A nanobody against a bacterial thioredoxin family protein

Our target, a bacterial thioredoxin family protein, has this sequence: MKIQVLHIEDCPNWQEAGDRVRLVLDSIGRGDVPVEFVLIRTEAEAVSSGFAGSPTILLDGQDLFPSQGNTADLACRVYLTERGFAGAPTVGQLERTLQEREALSGDRS

Our binder is a nanobody, which starts with this sequence: QVQLVESGGGLVQAGGSLRLSCAASGSGYKVLAMGWYRQAPGKQRELVAAIGTDGTTIYADSVKGRFTISRGNAKNTVYLQMNSLSVEDTAVYYCAAVMFPRGNSRSIRYNYIYWGQGTQVTVSS

The predicted pose of the binder on its target:
């Protein structure tokens, strides 16, 4: 299990997103899961990596918050949260999504 | 110059319906998301509904099942269909948009939210 935070240089929200991911992983007992920050510099890199705006958070190469957006855009990502527009998912959104993905992955099955 | 123009507010009886519309005008921008917030007297502004460019929607719990946000045929236009209105829905409704100015991708932050002037919705009992 590996988390990647894809980002561009000009969007500062990736730092907060990474901090929130680390917090959630520790709180659910997954301190063993690495979080990697990946700088996206070109549109070709964006397409090949599954980038969907900065930050994009991948669990084993799959976007935690899938969207149909243009992955070639080197732009900041907007997350829709219960509190409104945000530049990163909330801790609660991350907790729910990570717990759901672990449940669906069926680690023991 | 970017402008958000709301319309469709007004007075309606409880149980009634209203449809709000908002159009973003201006050039040189890419709209990333649009939505509606509201503020009742003496209360904090709250999200009502939002829609992304991919069609993803989110609603406040208080309006789920009664309100529907949608995009119009014209780009950068959104509608809020409000059904089964109650006096608790009385508020000023603000259109909001997250925009990406073209040619200024550096320092883009989610706090580039643009707001309309607001349209009053009053629900009488």
């Amino acid at each position: 299990m590996k988390i990647q935070v894809l980002h561009i240089e000009d969007c500062p929200n990736w730092q907060e997103a990474g901090d929130r991911v680390r917090l959630v992983l520790d709180s659910i007992g997954r301190g063993d899961v690495p979080v990697e920050f990946v700088l996206i510099r070109t549109e070709a890199e964006a397409v090949s990596s599954g980038f969907a705006g900065s930050p994009t958070i991948l669990l084993d190469g799959q976007d935690l918050f899938p969207s149909q957006g243009n992955t070639a855009d080197l732009a900041c990502r907007v997350y829709l949260t219960e509190r409104g527009f945000a530049g990163a998912p909330t801790v609660g959104q991350l907790e729910r999504t990570l717990q759901e993905r672990e449940a669906l992955s069926g680690d023991r099955s | 110059q970017v402008q958000l123009v709301e319309s469709g507010g007004g007075l309606v009886q409880a149980g009634g319906s209203l449809r709000l519309s908002c159009a973003a005008s201006g050039s040189g921008y890419k709209v990333l998301a649009m939505g509606w917030y509201r503020q009742a007297p003496g209360k904090q502004r709250e999200l009502v509904a939002a829609i992304g460019t991919d069609g993803t929607t989110i609603y406040a719990d208080s309006v789920k099942g009664r309100f529907t946000i949608s995009r119009g045929n014209a780009k950068n236009t959104v509608y809020l269909q409000m059904n089964s209105l109650s006096v608790e829905d009385t508020a000023v409704y603000y259109c909001a948009a997250v925009m990406f100015p073209r040619g200024n991708s550096r320092s883009i932050r989610y706090n580039y939210i643009y707001w309309g002037q607001g349209t009053q919705v009053t629900v009488s009992s």

The site is made of target loops. The target's Phe85 lies against the binder's Ala33, Tyr37, Ala50 and Val98, and Tyr37 also hydrogen-bonds to its backbone. The target's Val78 and Leu80 offer more hydrophobic surface, while its Asp73 forms a salt bridge with the binder's Lys30. Numbering runs sequentially along each chain, without an antibody scheme.

Every structure and binding effect here comes from computation rather than measurement. We compare each mutant with the template, meaning the best design so far.

1. We begin with leucine in place of Ile58, in CDR2, and predicted binding is about the same. Either side chain rests against the target's Leu80, Thr81 and Glu82, as we might expect of two hydrophobic isomers. The binder shifts, bringing its Asp54 to the target's Ser67 and its Phe100 to the target's Ala75, but with no net benefit. We keep isoleucine.

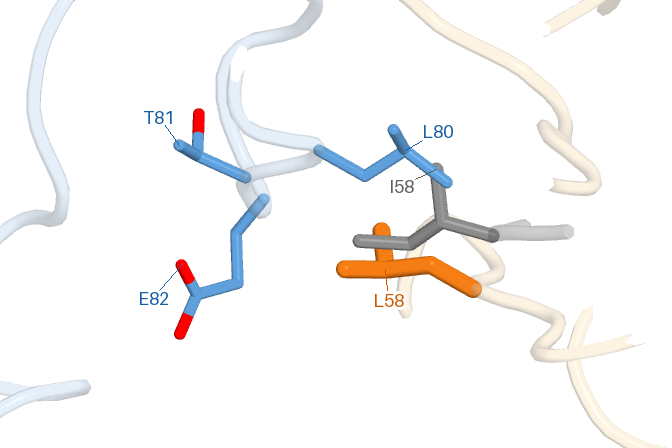
Leucine (orange) in place of Ile58 (gray), with the target's Leu80, Thr81 and Glu82 in blue. Only one of the repeated predictions is pictured each time, with dashes for its possible hydrogen bonds; the text counts only contacts that most of the models share.

2. Lysine in place of Gly35, in CDR1, is predicted to impair binding. The glycine only grazes the target's Phe85, and the mutant cannot be placed on the target reliably, so we have no new contacts to read. Plausibly, a long, charged side chain fits poorly beside that aromatic ring.

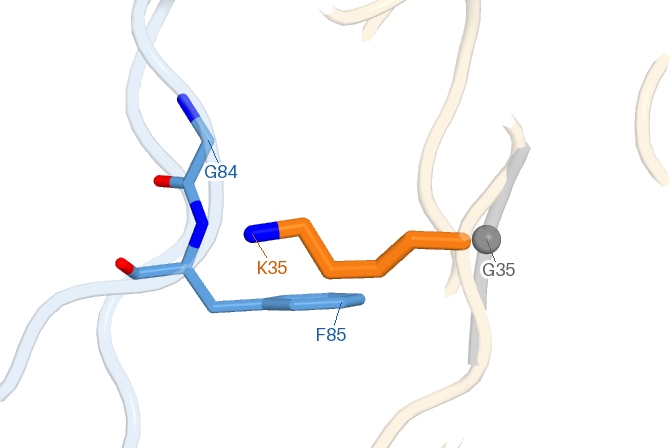
Lysine in place of Gly35, overlaid on the template's pose, with the target's Gly84 and Phe85.

3. This mutant has phenylalanine in place of Gly52, in CDR2, and histidine in place of Arg106, in CDR3. It is predicted to bind worse. In the template, Gly52 just reaches the target's Leu80, and Arg106 has no consistent partner. The mutant's position on the target is uncertain. The new phenyl ring may be too bulky, but we cannot separate the two mutations.

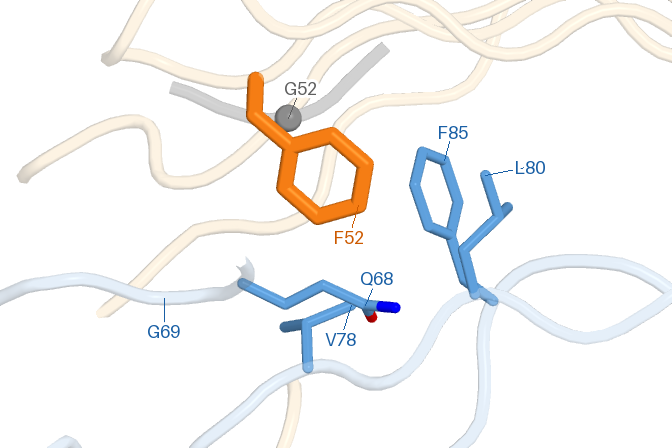
Phenylalanine in place of Gly52, with target residues including Gln68, Val78 and Leu80.

4. Leucine in place of Gly52 is predicted to improve binding. Where glycine hardly meets the target's Leu80, leucine packs against both Leu80 and Val78. Covering this hydrophobic surface seems to outweigh the loss of contact between the target's Glu82 and the binder's Leu47 and Ile58. This mutant becomes the template.

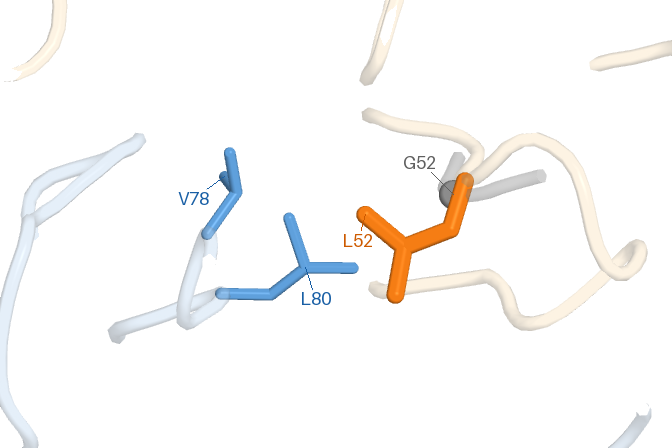
Leucine in place of Gly52, with the target's Val78 and Leu80.

5. With arginine in place of Phe100, in CDR3, the nanobody is predicted to bind far better. The phenylalanine has no lasting hold on the target. Arginine forms a salt bridge with the target's Asp73, hydrogen-bonds to Thr71 and the backbone of Cys76, and lies against Ala75. A long, positive hydrogen-bond donor appears well matched to this loop's acidic side chain and polar groups. Elsewhere, the binder's Arg109 gains contact with the target's Ile8 and a hydrogen bond to its Leu74 backbone, and the binder's Leu47 meets the target's Glu82 again. We carry Arg100 forward.

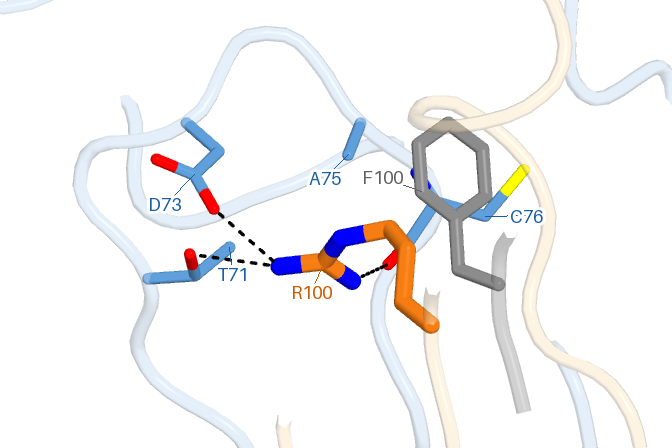
Arginine in place of Phe100, with the target's Thr71, Asp73, Ala75 and Cys76.

6. Phenylalanine in place of Ile113, also in CDR3, is expected to hurt. Both side chains contact the target's Phe85, so the ring finds no new partner, and the binder's Arg100 loses its hydrogen bond to the target's Thr71. Perhaps accommodating the larger side chain disturbs the rest of CDR3.

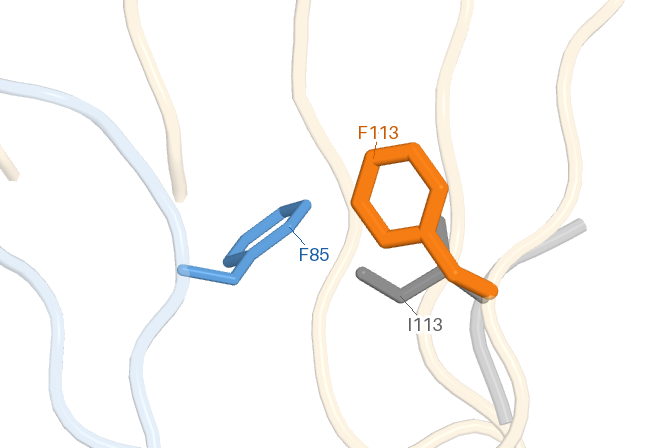
Phenylalanine in place of Ile113, with the target's Phe85.

7. Next comes arginine in place of Gly35, which is predicted to impair binding severely. Glycine sits at the very edge of the target's Phe85, and with arginine no dependable arrangement of the complex emerges. As with lysine, the likely trouble is bulk and charge in a tight, nonpolar space.

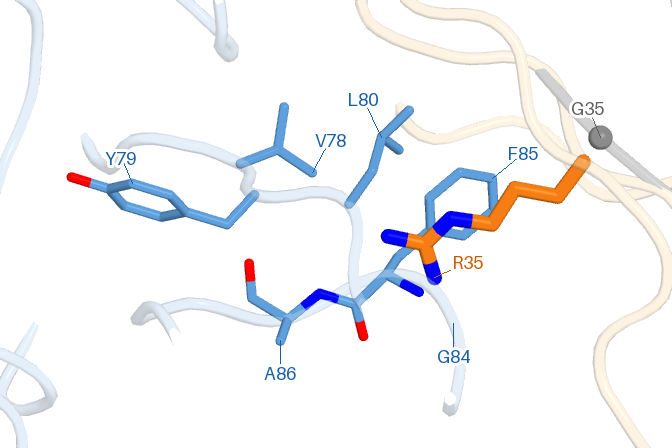
Arginine in place of Gly35, overlaid on the template's pose, with target residues including Val78, Leu80 and Phe85.

8. Glycine in place of Val98, in CDR3, is expected to hurt a great deal. Valine packs against the target's Val78 and Phe85, whereas glycine scarcely reaches Phe85. The binder also loses Tyr37's packing against the target's Phe85, Arg100's hydrogen bond to Thr71 and Arg109's contact with Ile8. Removing the side chain probably leaves a hollow that loosens the surrounding interface.

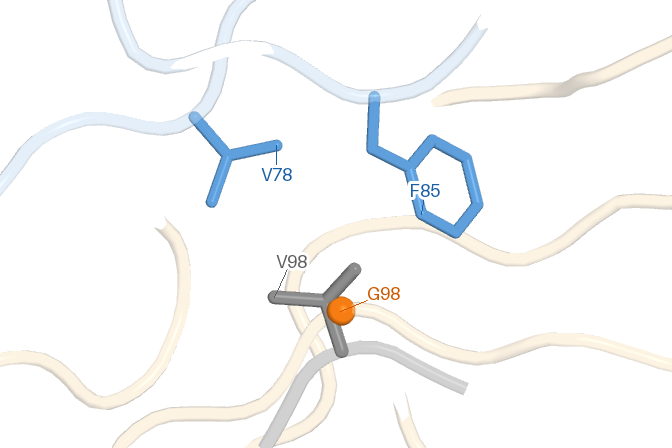
Glycine in place of Val98, with the target's Val78 and Phe85.

9. The mutant with isoleucine in place of Asn111, in CDR3, is predicted to bind far worse. Asparagine hydrogen-bonds to the backbone of the target's Cys76. Isoleucine touches Cys76 and Val78, but its side chain cannot make that bond. Although the binder's Asp54 picks up the target's Ser67, its Leu47, Arg100 and Arg109 lose their links to Glu82, Thr71 and Ile8, respectively. We can infer that the asparagine anchors CDR3 in a way that hydrophobic contact does not replace.

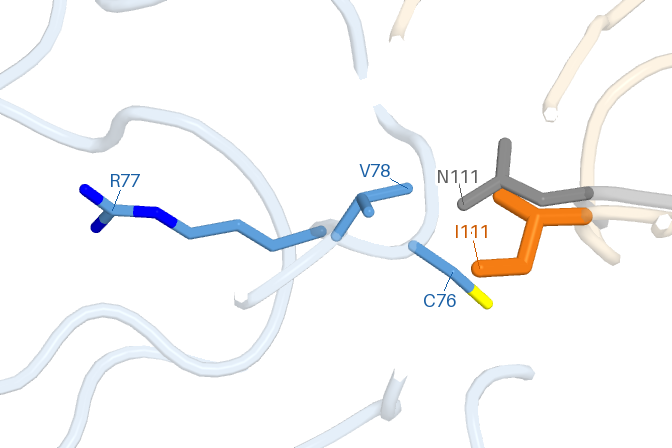
Isoleucine in place of Asn111, with the target's Cys76, Arg77 and Val78.

10. Now we pair aspartate in place of Gly35 with tyrosine in place of Ile58. Together they are predicted to impair binding. Aspartate presses on the target's Phe85, which glycine only skims, and tyrosine keeps the target's Leu80 but gives up Thr81. The binder's Tyr37 loses both its packing and its hydrogen bond with Phe85, while the target's Val78 trades the binder's Leu32 for Asn111. A charge against the ring is a reasonable suspect, though either mutation could contribute.

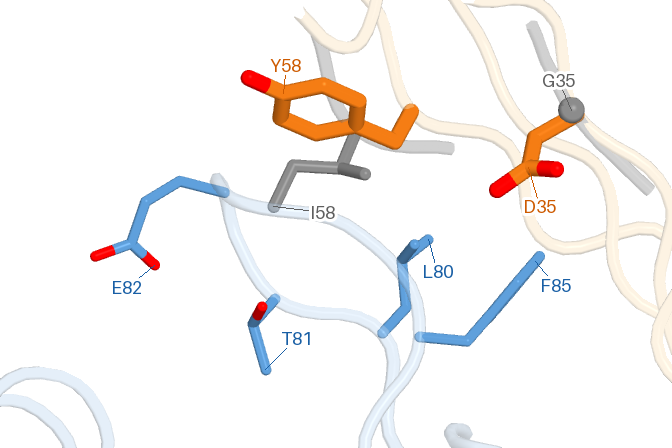
Aspartate in place of Gly35 and tyrosine in place of Ile58, with the target's Leu80, Thr81, Glu82 and Phe85.

11. Threonine in place of Leu52 and tyrosine in place of Thr57, both in CDR2, are together expected to help. In the current template, Leu52 contacts the target's Gln68 and Leu80, and the smaller threonine retains only Leu80. Position 57 stays on the fringe of Leu80 with either side chain, and the binder's Asp54 gains the target's Ser67. These contacts do not clearly explain the gain, and neither mutation can claim it alone. Both enter the template.

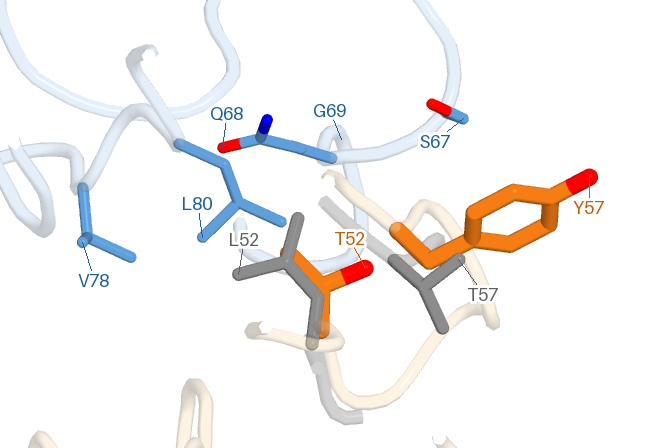
Threonine in place of Leu52 and tyrosine in place of Thr57, with target residues including Ser67, Gln68 and Leu80.

12. With tryptophan in place of Ala96, at the base of CDR3, binding is predicted to be much worse. Alanine only brushes the target's Phe85, while tryptophan packs against it. But the binder's Tyr37 moves its hydrogen bond from the target's Phe85 backbone to that of Arg83 and loses Gly84, and the binder's Leu32 leaves the target's Val78. The large ring seems to make its contact by displacing others.

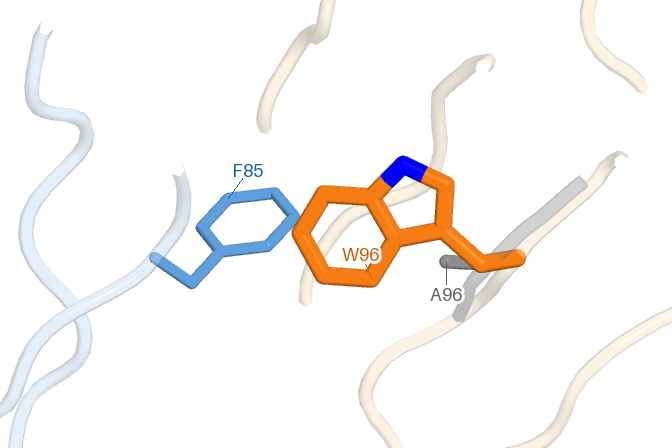
Tryptophan in place of Ala96, with the target's Phe85.

13. Alanine in place of Ile108, in CDR3, leaves predicted binding essentially unchanged. Both residues make only glancing contact with the target's Ala75, so trimming this side chain probably removes little from the interface. The template keeps isoleucine.

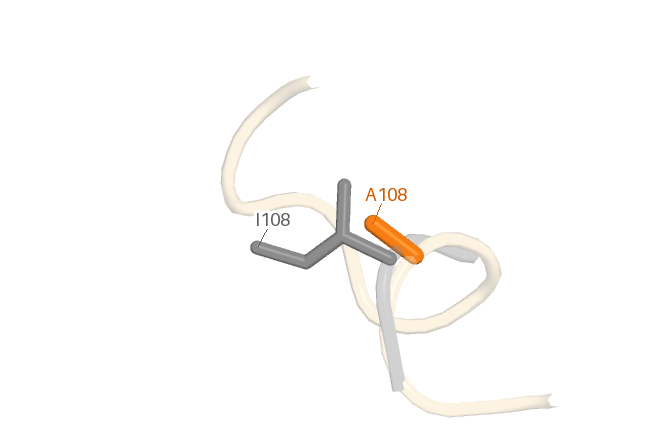
Alanine in place of Ile108, with no target residue near enough to be drawn.

14. In CDR1 we put valine in place of Ala33 and alanine in place of Gly35, and the mutant is predicted to bind far worse. Valine keeps the contact with the target's Phe85 and adds Leu80, while position 35 still hardly meets Phe85. The binder's Ala50, however, loses that ring. Even modest added bulk may crowd this pocket, though we cannot say which mutation matters more.

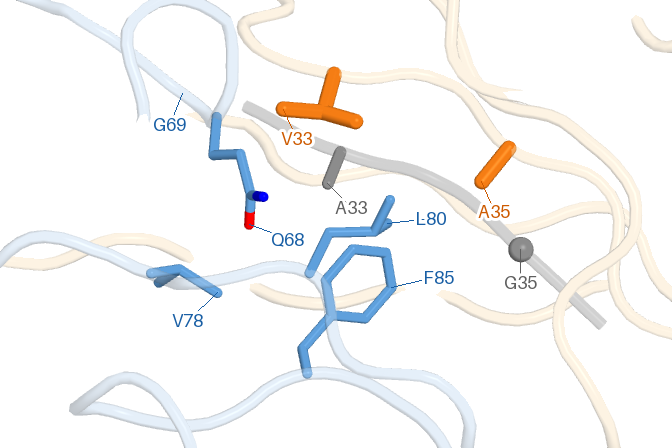
Valine in place of Ala33 and alanine in place of Gly35, with target residues including Val78, Leu80 and Phe85.

15. Tryptophan in place of Val98 is predicted to impair binding greatly. Like valine, it contacts the target's Val78 and Phe85, and it extends to Ala86, but the binder's Tyr37 no longer packs against Phe85. Taken with the glycine mutant, this suggests that position 98 needs enough volume to fill its space without crowding its neighbours.

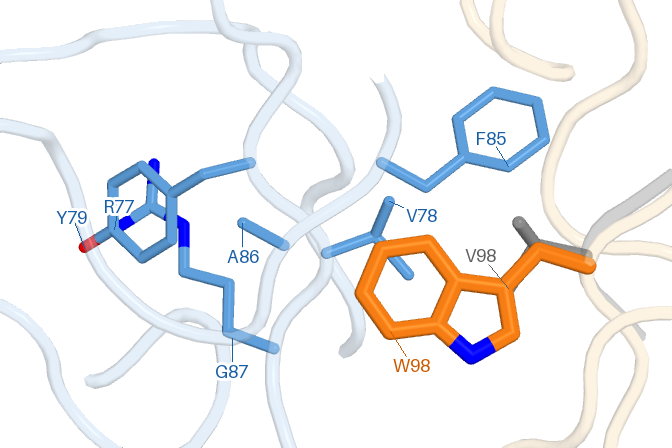
Tryptophan in place of Val98, with target residues including Val78, Phe85 and Ala86.

16. Valine in place of Ala50, in CDR2, combined with isoleucine in place of Val98, is expected to hurt badly. In the template both positions touch the target's Phe85, with Ala50 also on its Leu80 and Val98 on its Val78. The mutant gives no trustworthy model of the complex. Enlarging both residues may squeeze the space for Phe85, but neither mutation is tested alone.

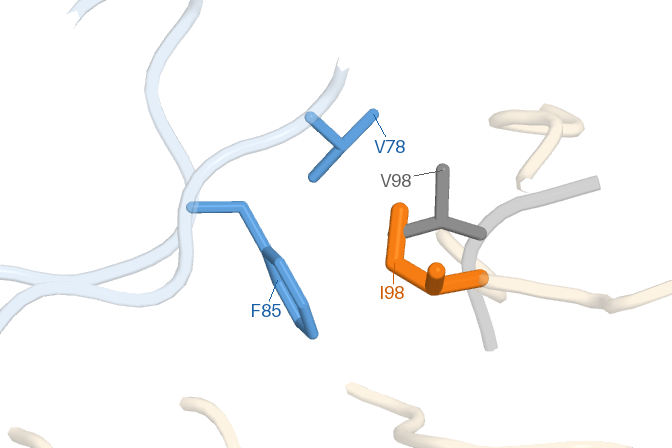
Isoleucine in place of Val98, with the target's Val78 and Phe85.

The best design overall is mutant 11, which carries threonine in place of Gly52, tyrosine in place of Thr57 and arginine in place of Phe100. It is predicted to bind far better than the start, with moderate confidence in the modelled interface.

Here is its sequence: QVQLVESGGGLVQAGGSLRLSCAASGSGYKVLAMGWYRQAPGKQRELVAAITTDGTYIYADSVKGRFTISRGNAKNTVYLQMNSLSVEDTAVYYCAAVMRPRGNSRSIRYNYIYWGQGTQVTVSS

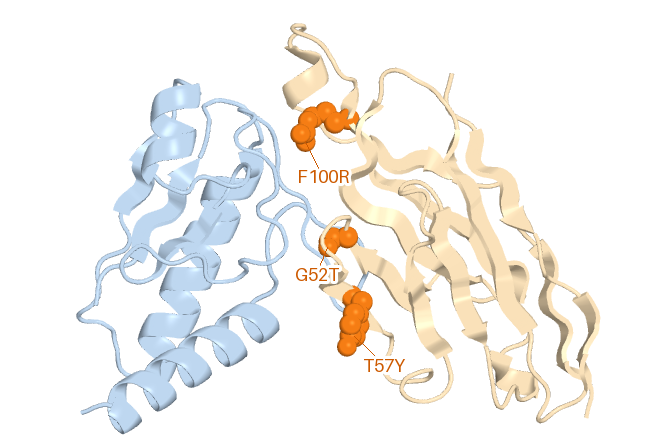
The whole final complex, with the target in pale blue, the binder in pale orange and the side chains that differ from the start as orange spheres.

So what does this target want from a binder? The predictions favor a close-fitting pocket for its Phe85, lined by the binder's Ala33, Tyr37, Ala50, Val98 and Ile113, with Tyr37 hydrogen-bonded to the target backbone. Beside the target's Leu80, they favor a moderately sized side chain at binder position 52: leucine or, better, threonine accompanied by Tyr57.

Along the target's polar surface, they favor arginine at binder position 100, joining Lys30 at the target's Asp73. That salt bridge persists in the final model, although the arginine's hydrogen bonds to Thr71 and Cys76 do not. They also favor the binder's Asn111 as a partner for the Cys76 backbone, and in the final model the binder's Arg109 pairs with the target's Asp10.

Leucine at binder position 58 and alanine at 108 appear neutral. The predictions argue against charge at 35, aromatic bulk at 96, 98 or 113, removing the side chain at 98, and trading the hydrogen bond at 111 for hydrophobic contact. Around Phe85 they favor keeping small residues small, since even modest enlargements, made in pairs, are expected to cost a great deal.